# Side-chain changes in a minibinder against a SnoaL-like domain

A phenylalanine set between prolines in a loop marks the site on this bacterial SnoaL-like domain-containing protein. Nearby lie a glycine pair and a hydrophobic helix at the end of the chain. The binder has 84 residues and faces the site with helices 2 and 3. All structures and outcomes here are model predictions, with no experiment behind them.

Target: MQTAKTPAQLASFVSPQMVKEKRRDDWLALFAEDGVVQDPVGPSPFDPSGQGHRGKAAIAGFYDNIISKGGDFDFTIHASYPCGDECANVWVGRTTGPDGTVNETPMVTIYKVDSAGKILSLRAFWDFSRLLERMGN

Starting binder: EEEEEEEEEREELLRKLRRLLRELEEAKERVDEGSPKSRIIEYLIRIVKKVLKLISSGNNIWLLKFLARFLIIYASAFVERIRE

In silico complex, binder last:
Amino acid sequence: MQTAKTPAQLASFVSPQMVKEKRRDDWLALFAEDGVVQDPVGPSPFDPSGQGHRGKAAIAGFYDNIISKGGDFDFTIHASYPCGDECANVWVGRTTGPDGTVNETPMVTIYKVDSAGKILSLRAFWDFSRLLERMGN
Amino acid sequence: EEEEEEEEEREELLRKLRRLLRELEEAKERVDEGSPKSRIIEYLIRIVKKVLKLISSGNNIWLLKFLARFLIIYASAFVERIRE
């Protein structure tokens, strides 16, 4: 893991690491009380209205219902662009299920933090339909 | 026995997904054509149909079943709000 240059970039590196290590409470502690997670951004099967998982209770629900049950998680950050209180990363998330199936999801994520370095917004851009198409192969 | 449990899980998922599809089709009739809600419902219908096709053809990948379960949870909750 490269050394982070800003609080936003630090949050963007630590967040997926806490997920990989299955550190639920440490991951949740990264978020501001009024933080928002959109994963993926826009209306999706995980968020049909597209309004996001708003507040720590909703973010914890997203972790408990989806992240914690998504198998073993690993990741590779290909590029990271810190800009002020935001950071954009180009990266791949990798999940390995108990059947040994590996799924790689290329993404762009944008983190925004408050003055204390807590995540105000995590927006993950990836294509749910393409995920289903890969399973058909 | 493990094969029987996997087949039971698959049949349960198919039943729940077919029910969800019917509920989405009914919900579509309750909203204005072309509205934001109508577009969300149409999107969810397309996804449910893709997942149904994959599971029906014998696809038993853990990730597919995982996604199917959360599709059922979140889309059903969305449909219930439209009924209210």

Each step mutates the best design so far and is compared with it. Mutations are carried forward only where stated.

## Step 1: L64K

L64K ranks about level with the starting design. In binder helix 3, leucine rests against target M135, whereas lysine only grazes it, suggesting that this hydrophobic contact is dispensable.

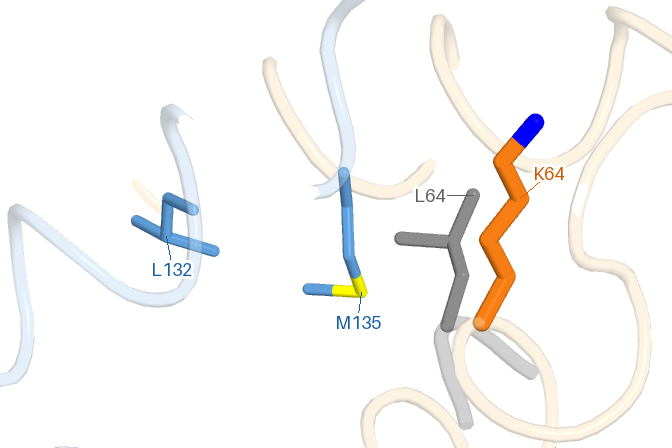
Binder L64K near target L132 and M135, with the old side chain gray, the new one orange and target residues blue. The close-ups each come from a single predicted structure, whose polar contacts are dashed; some don't hold up in repeat predictions, and the text doesn't count them.

## Step 2: L63M and A75V

L63M with A75V ranks higher, and both helix 3 mutations are carried forward. Methionine keeps the leucine's contacts with target N103 and M135 and also reaches G70, perhaps through its greater flexibility. Valine trades a faint contact with target P48 for one with P45. Neither mutation can be credited alone.

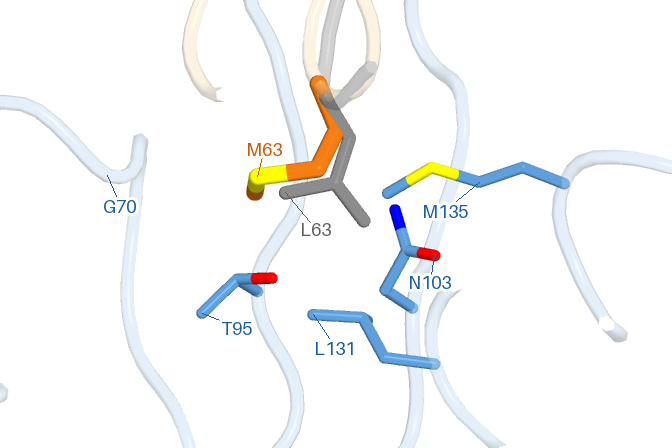
L63M among target G70, T95, N103, L131 and M135.

## Step 3: V51L and L67Y

Combining V51L and L67Y leaves the rank essentially unchanged. Position 51, in helix 2, meets target L132 with either side chain. In helix 3, Y67 retains target F46 and F128 and adds L131 and M135, but the broader coverage brings the pair no evident benefit.

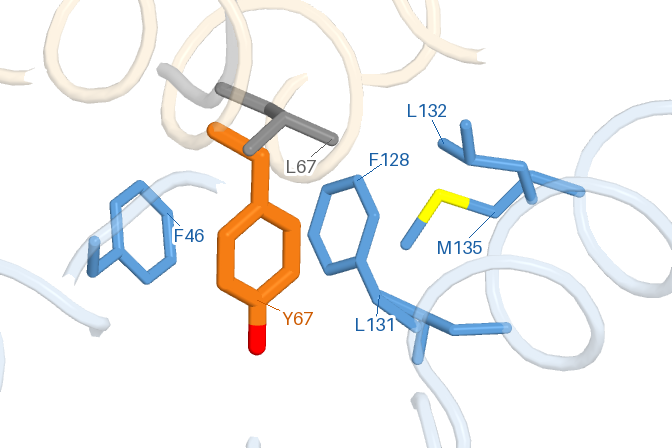
L67Y with target F46, F128, L131, L132 and M135.

## Step 4: L67M

L67M ranks lower. The side chain stays against target F128 but leaves F46 for L131 and M135. Both residues are hydrophobic, and the shifted contacts offer no clear explanation.

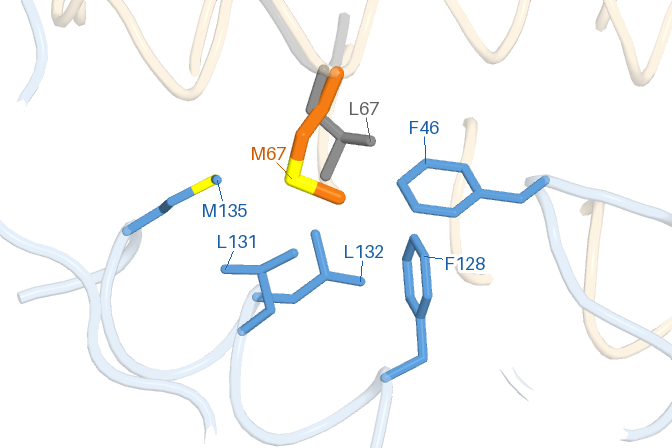
L67M beside target F46, F128, L131, L132 and M135.

## Step 5: Y43H and L64P

With Y43H and L64P, the design ranks lower. In helix 2, tyrosine lies against target S44 and P45, while the smaller histidine finds no lasting partner. P64 still meets target M135, but proline lacks a backbone NH and may disturb helix 3. Either change could be responsible.

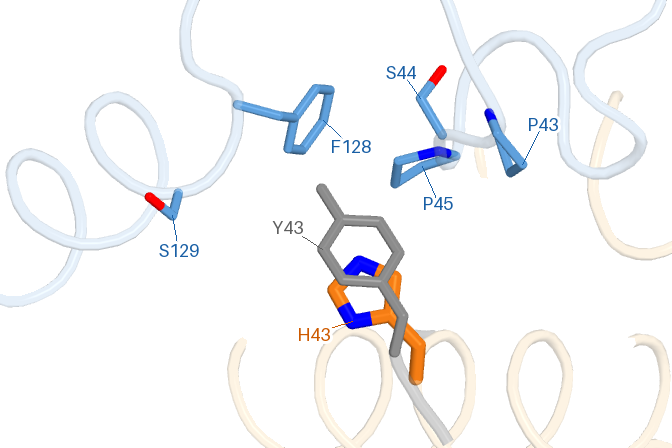
Y43H near target P43, S44, P45, F128 and S129.

## Step 6: L44Q

The L44Q variant ranks lower. This helix 2 position gives up nonpolar contact with target P45 for a hydrogen bond to the S44 backbone. The proline-rich loop appears to prefer a hydrophobic partner here.

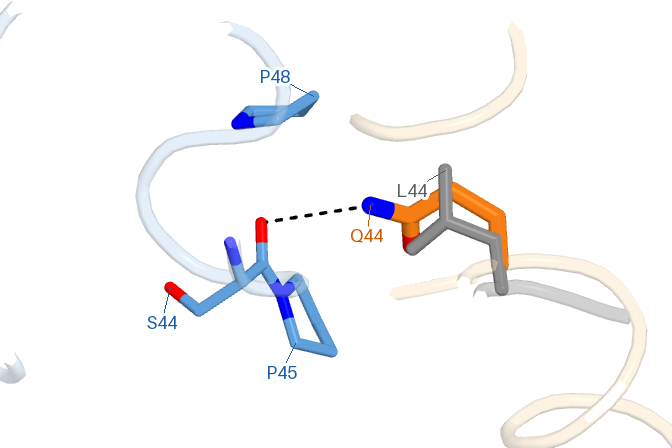
L44Q facing target S44, P45 and P48.

## Step 7: L64K and L67V

L64K with L67V ranks about the same as the best design so far. Lysine maintains contact with target M135, and the shorter valine meets M135 in place of F46 and F128. Losing F46 is therefore unlikely to be the whole reason that L67M ranks lower.

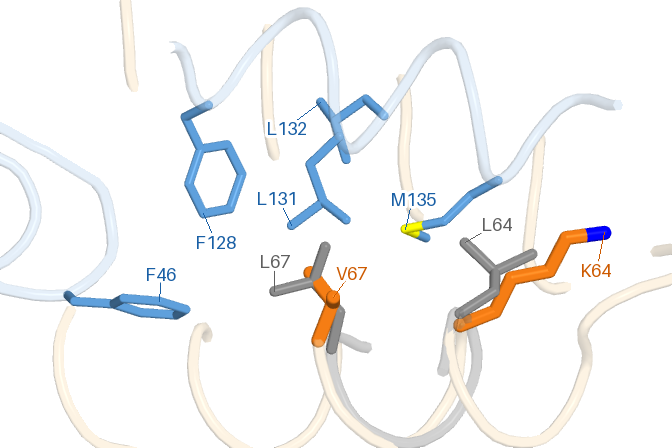
L67V and L64K near target F46, F128, L131, L132 and M135.

## Step 8: F70H and V75Y

The rank holds steady with F70H and V75Y, both in helix 3. Histidine preserves the phenylalanine's contacts with target F46 and I66. Tyrosine reaches target P48, where valine only brushes P45. Both new side chains hydrogen-bond to the P45 backbone, possibly offset by binder I40, L44 and I47 losing contact with target P43, P45 and F128, respectively.

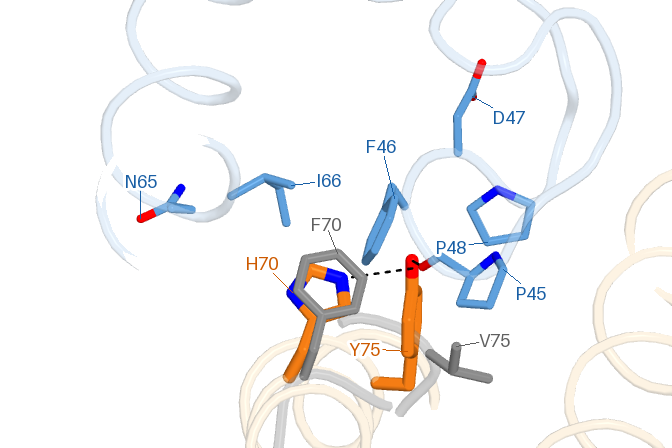
F70H and V75Y with target P45, F46, P48, N65 and I66.

## Step 9: L54S and F78V

Together, L54S and F78V rank lower. In helix 2, L54 lightly touches target L132, M135 and G136, and serine no longer reaches L132. In helix 3, valine loses the phenylalanine's contact with target P48. Both remove hydrophobic surface, which plausibly explains the decline.

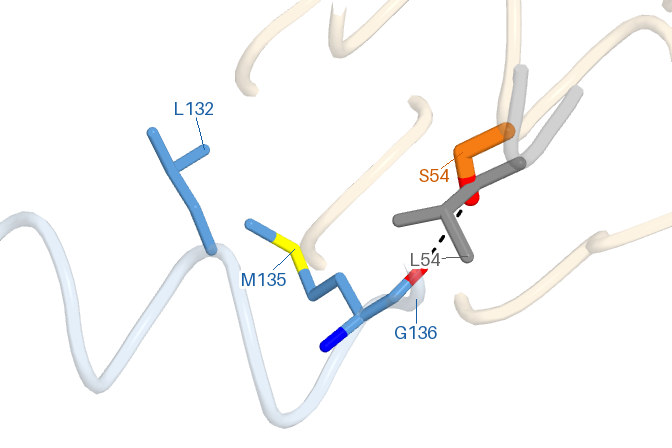
L54S near target L132, M135 and G136.

## Step 10: L54S and M63F

Pairing L54S with M63F ranks lower. Serine skims only target G136 and N137, while the rigid phenylalanine keeps target N103 and M135 but loses G70. The mutation shared with step 9 casts suspicion on L54S, although it is never tried alone.

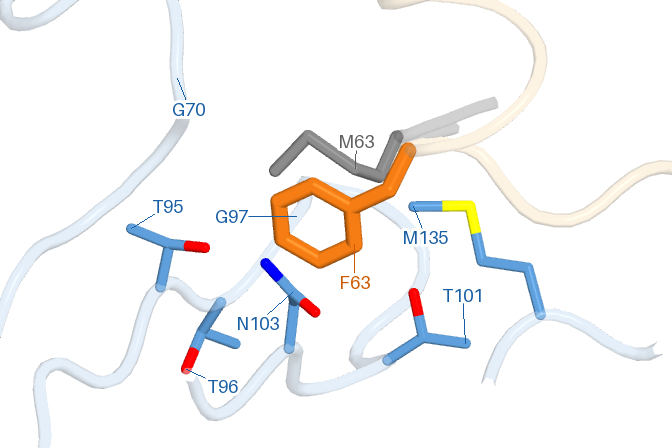
M63F among target G70, T95, G97, T101, N103 and M135.

## Step 11: L44F and Y74N

L44F with Y74N ranks far higher and becomes the best design so far. F44 lies against target S44 and P48 instead of P45, and aromatic rings generally suit proline surfaces. In helix 3, N74 replaces the tyrosine's hydrogen bond to target N65 with one to the P45 backbone, and also touches P48.

Binder Y43 meanwhile leaves target S44 and P45 and hydrogen-bonds to D127. The gain may reflect this wider rearrangement, and it belongs to the pair.

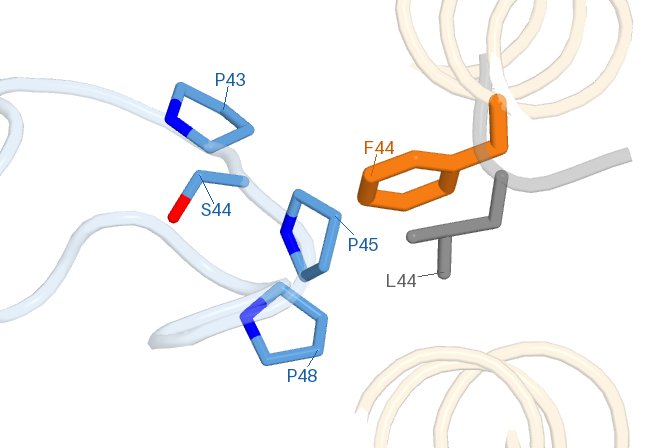
L44F against target P43, S44, P45 and P48.

## Step 12: Y43E

Introducing Y43E makes the design rank lower. Tyrosine hydrogen-bonds to target D127 and the F128 backbone. Glutamate bonds to target S129 instead and brings a negative charge close to D127, so lost bonds and repulsion probably both contribute.

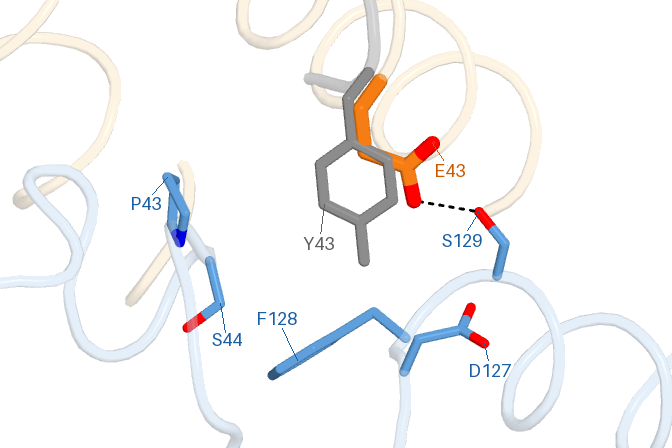
Y43E near target P43, S44, D127, F128 and S129.

## Step 13: F44G and L67Y

F44G with L67Y ranks far lower. Glycine abandons target S44 and P48 and scarcely reaches P45. Y67 exchanges target F46 for W126, L131 and M135 while keeping F128. Binder Y43 and N74 lose their bonds to target D127 and P45. Since L67Y is tolerated in step 3, the helix-weakening glycine is the likelier cause, though the backgrounds differ.

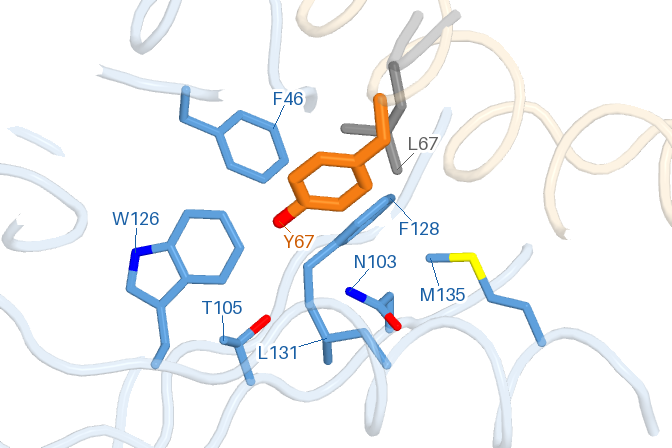
L67Y among target F46, W126, F128, L131 and M135.

## Step 14: W62Q

On its own, W62Q ranks far lower. Early in helix 3, tryptophan covers target G70, G71, G97 and P98, whereas glutamine leaves only a bond from its backbone to target D99. Glycines expose flat backbone surface, which a broad ring probably covers much better than a narrow polar chain.

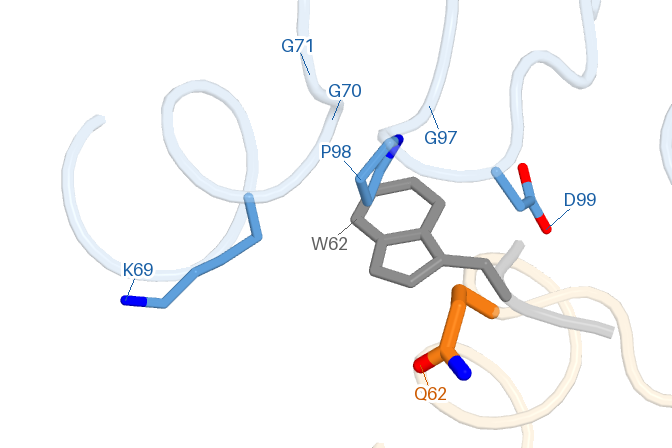
W62Q with target K69, G70, G71, G97, P98 and D99.

## Step 15: I47Y

The design carrying I47Y ranks lower. In helix 2, isoleucine meets target F128, S129 and L132, while tyrosine swaps L132 for P45. Binder L54 also loses L132, and Y43 loses its bond to target D127, suggesting that the bulky ring displaces its neighbors.

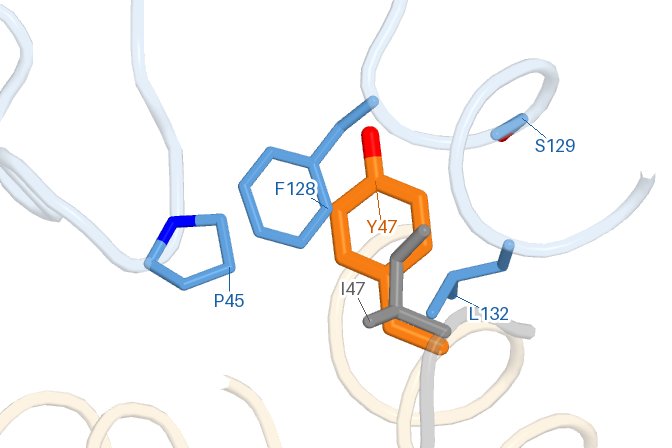
I47Y beside target P45, F128, S129 and L132.

## Step 16: F44L and M63R

F44L and M63R together rank far lower. Leucine only skims the target loop where phenylalanine rests on S44 and P48. Arginine leaves target M135, lies along T101 and hydrogen-bonds to N103. The bond between binder Y43 and target D127 disappears too. Both mutations sacrifice nonpolar contact, and their effects cannot be separated.

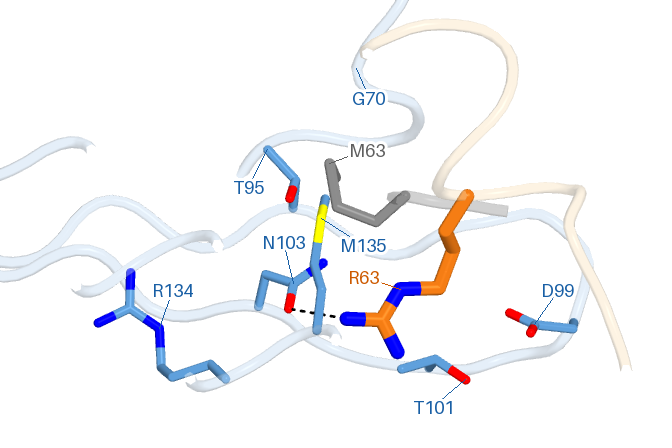
M63R near target T95, D99, T101, N103, R134 and M135.

## Step 17: L64S

L64S ranks higher and is carried forward. Serine makes only slight contact with target M135, while binder F44, I47 and K50 gain target P43, P45 and E133, respectively. A small residue may let the helices settle differently, since lysine brings no gain in step 1, but the local contact alone does not explain the result.

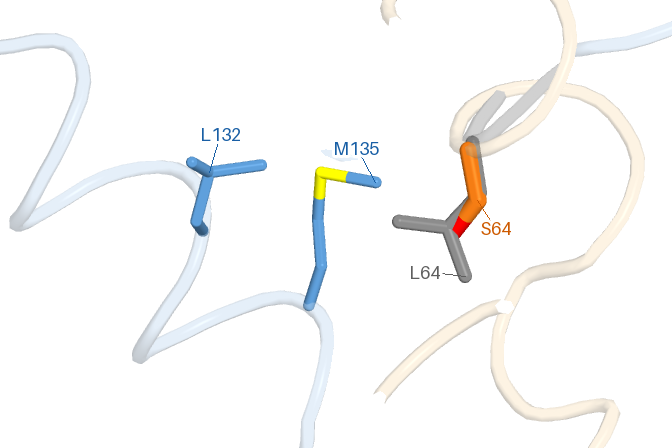
L64S beside target L132 and M135.

## Step 18: I47Q and N60Q

I47Q combined with N60Q ranks far lower. Q47 leaves target P45, F128 and L132 and hydrogen-bonds to S129. In the loop before helix 3, N60 bonds to target N103 and the M135 backbone, but the longer glutamine holds neither. Binder Y43 also loses its bonds to target D127 and F128.

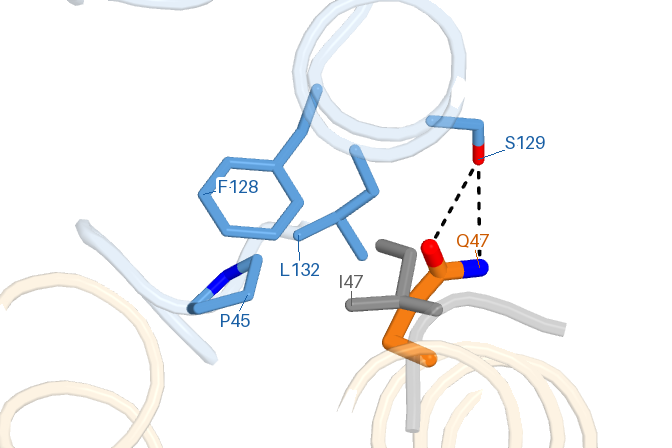
I47Q near target P45, F128, S129 and L132.

## Step 19: I47Q

Alone, I47Q ranks about level with the best design so far. Glutamine keeps the isoleucine's contacts with target P45, F128 and L132 and adds a hydrogen bond to S129. The drop in step 18 thus points to N60Q, at least alongside Q47, probably because the extra methylene misplaces the amide.

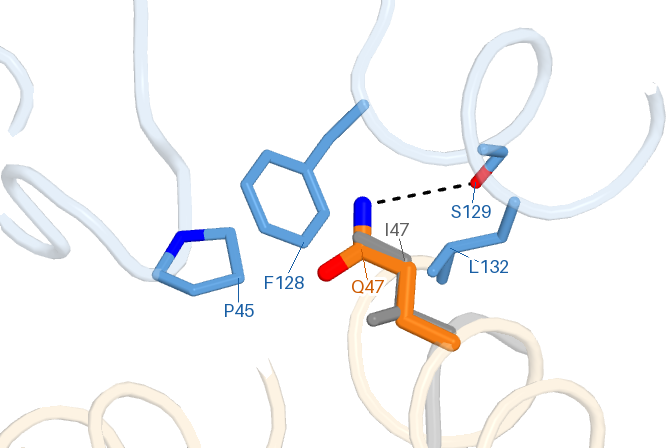
I47Q with target P45, F128, S129 and L132.

## The final design

The best design overall comes from step 17 and carries L44F, L63M, L64S, Y74N and A75V. It ranks far higher than the start, and its interface is predicted with confidence.

Final binder: EEEEEEEEEREELLRKLRRLLRELEEAKERVDEGSPKSRIIEYFIRIVKKVLKLISSGNNIWMSKFLARFLIINVSAFVERIRE

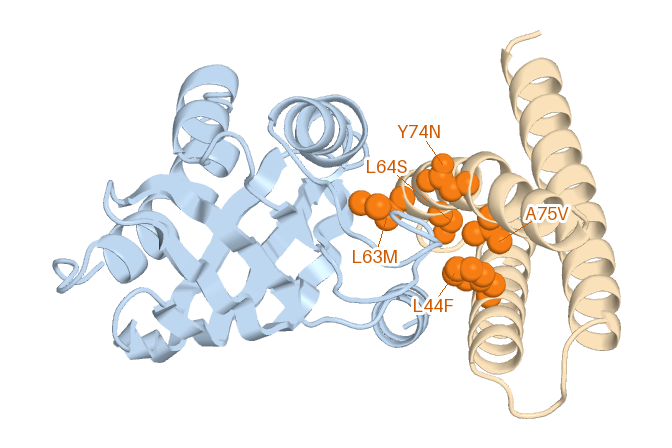
The final complex, with the target pale blue, the binder pale orange and side chains that differ from the start as orange spheres.

## What this target wants from a binder

The predictions favor aromatic cover on the target's loops: binder W62 over G70, G97 and P98, and F44 over P43, S44 and P48. F44 is favored together with N74, which bonds to the target P45 backbone. Polar anchors appear to need the right length and charge, with binder Y43 reaching target D127 and N60 reaching N103 and the M135 backbone.

Around target F46, F128, L132 and M135, the models favor mid-sized, mostly hydrophobic side chains at binder positions 47, 54, 63 and 67, though 47 tolerates glutamine and 67 accepts valine or tyrosine in some pairings. Small, polar serine is preferred at 64.

The predictions disfavor glutamine at binder positions 44, 60 or 62, an acid at 43, tyrosine at 47 and methionine at 67. Glycine at 44, serine at 54 and arginine at 63 are suspect on evidence from pairs only. A new hydrogen bond does not appear to repay the loss of well-fitted nonpolar contact.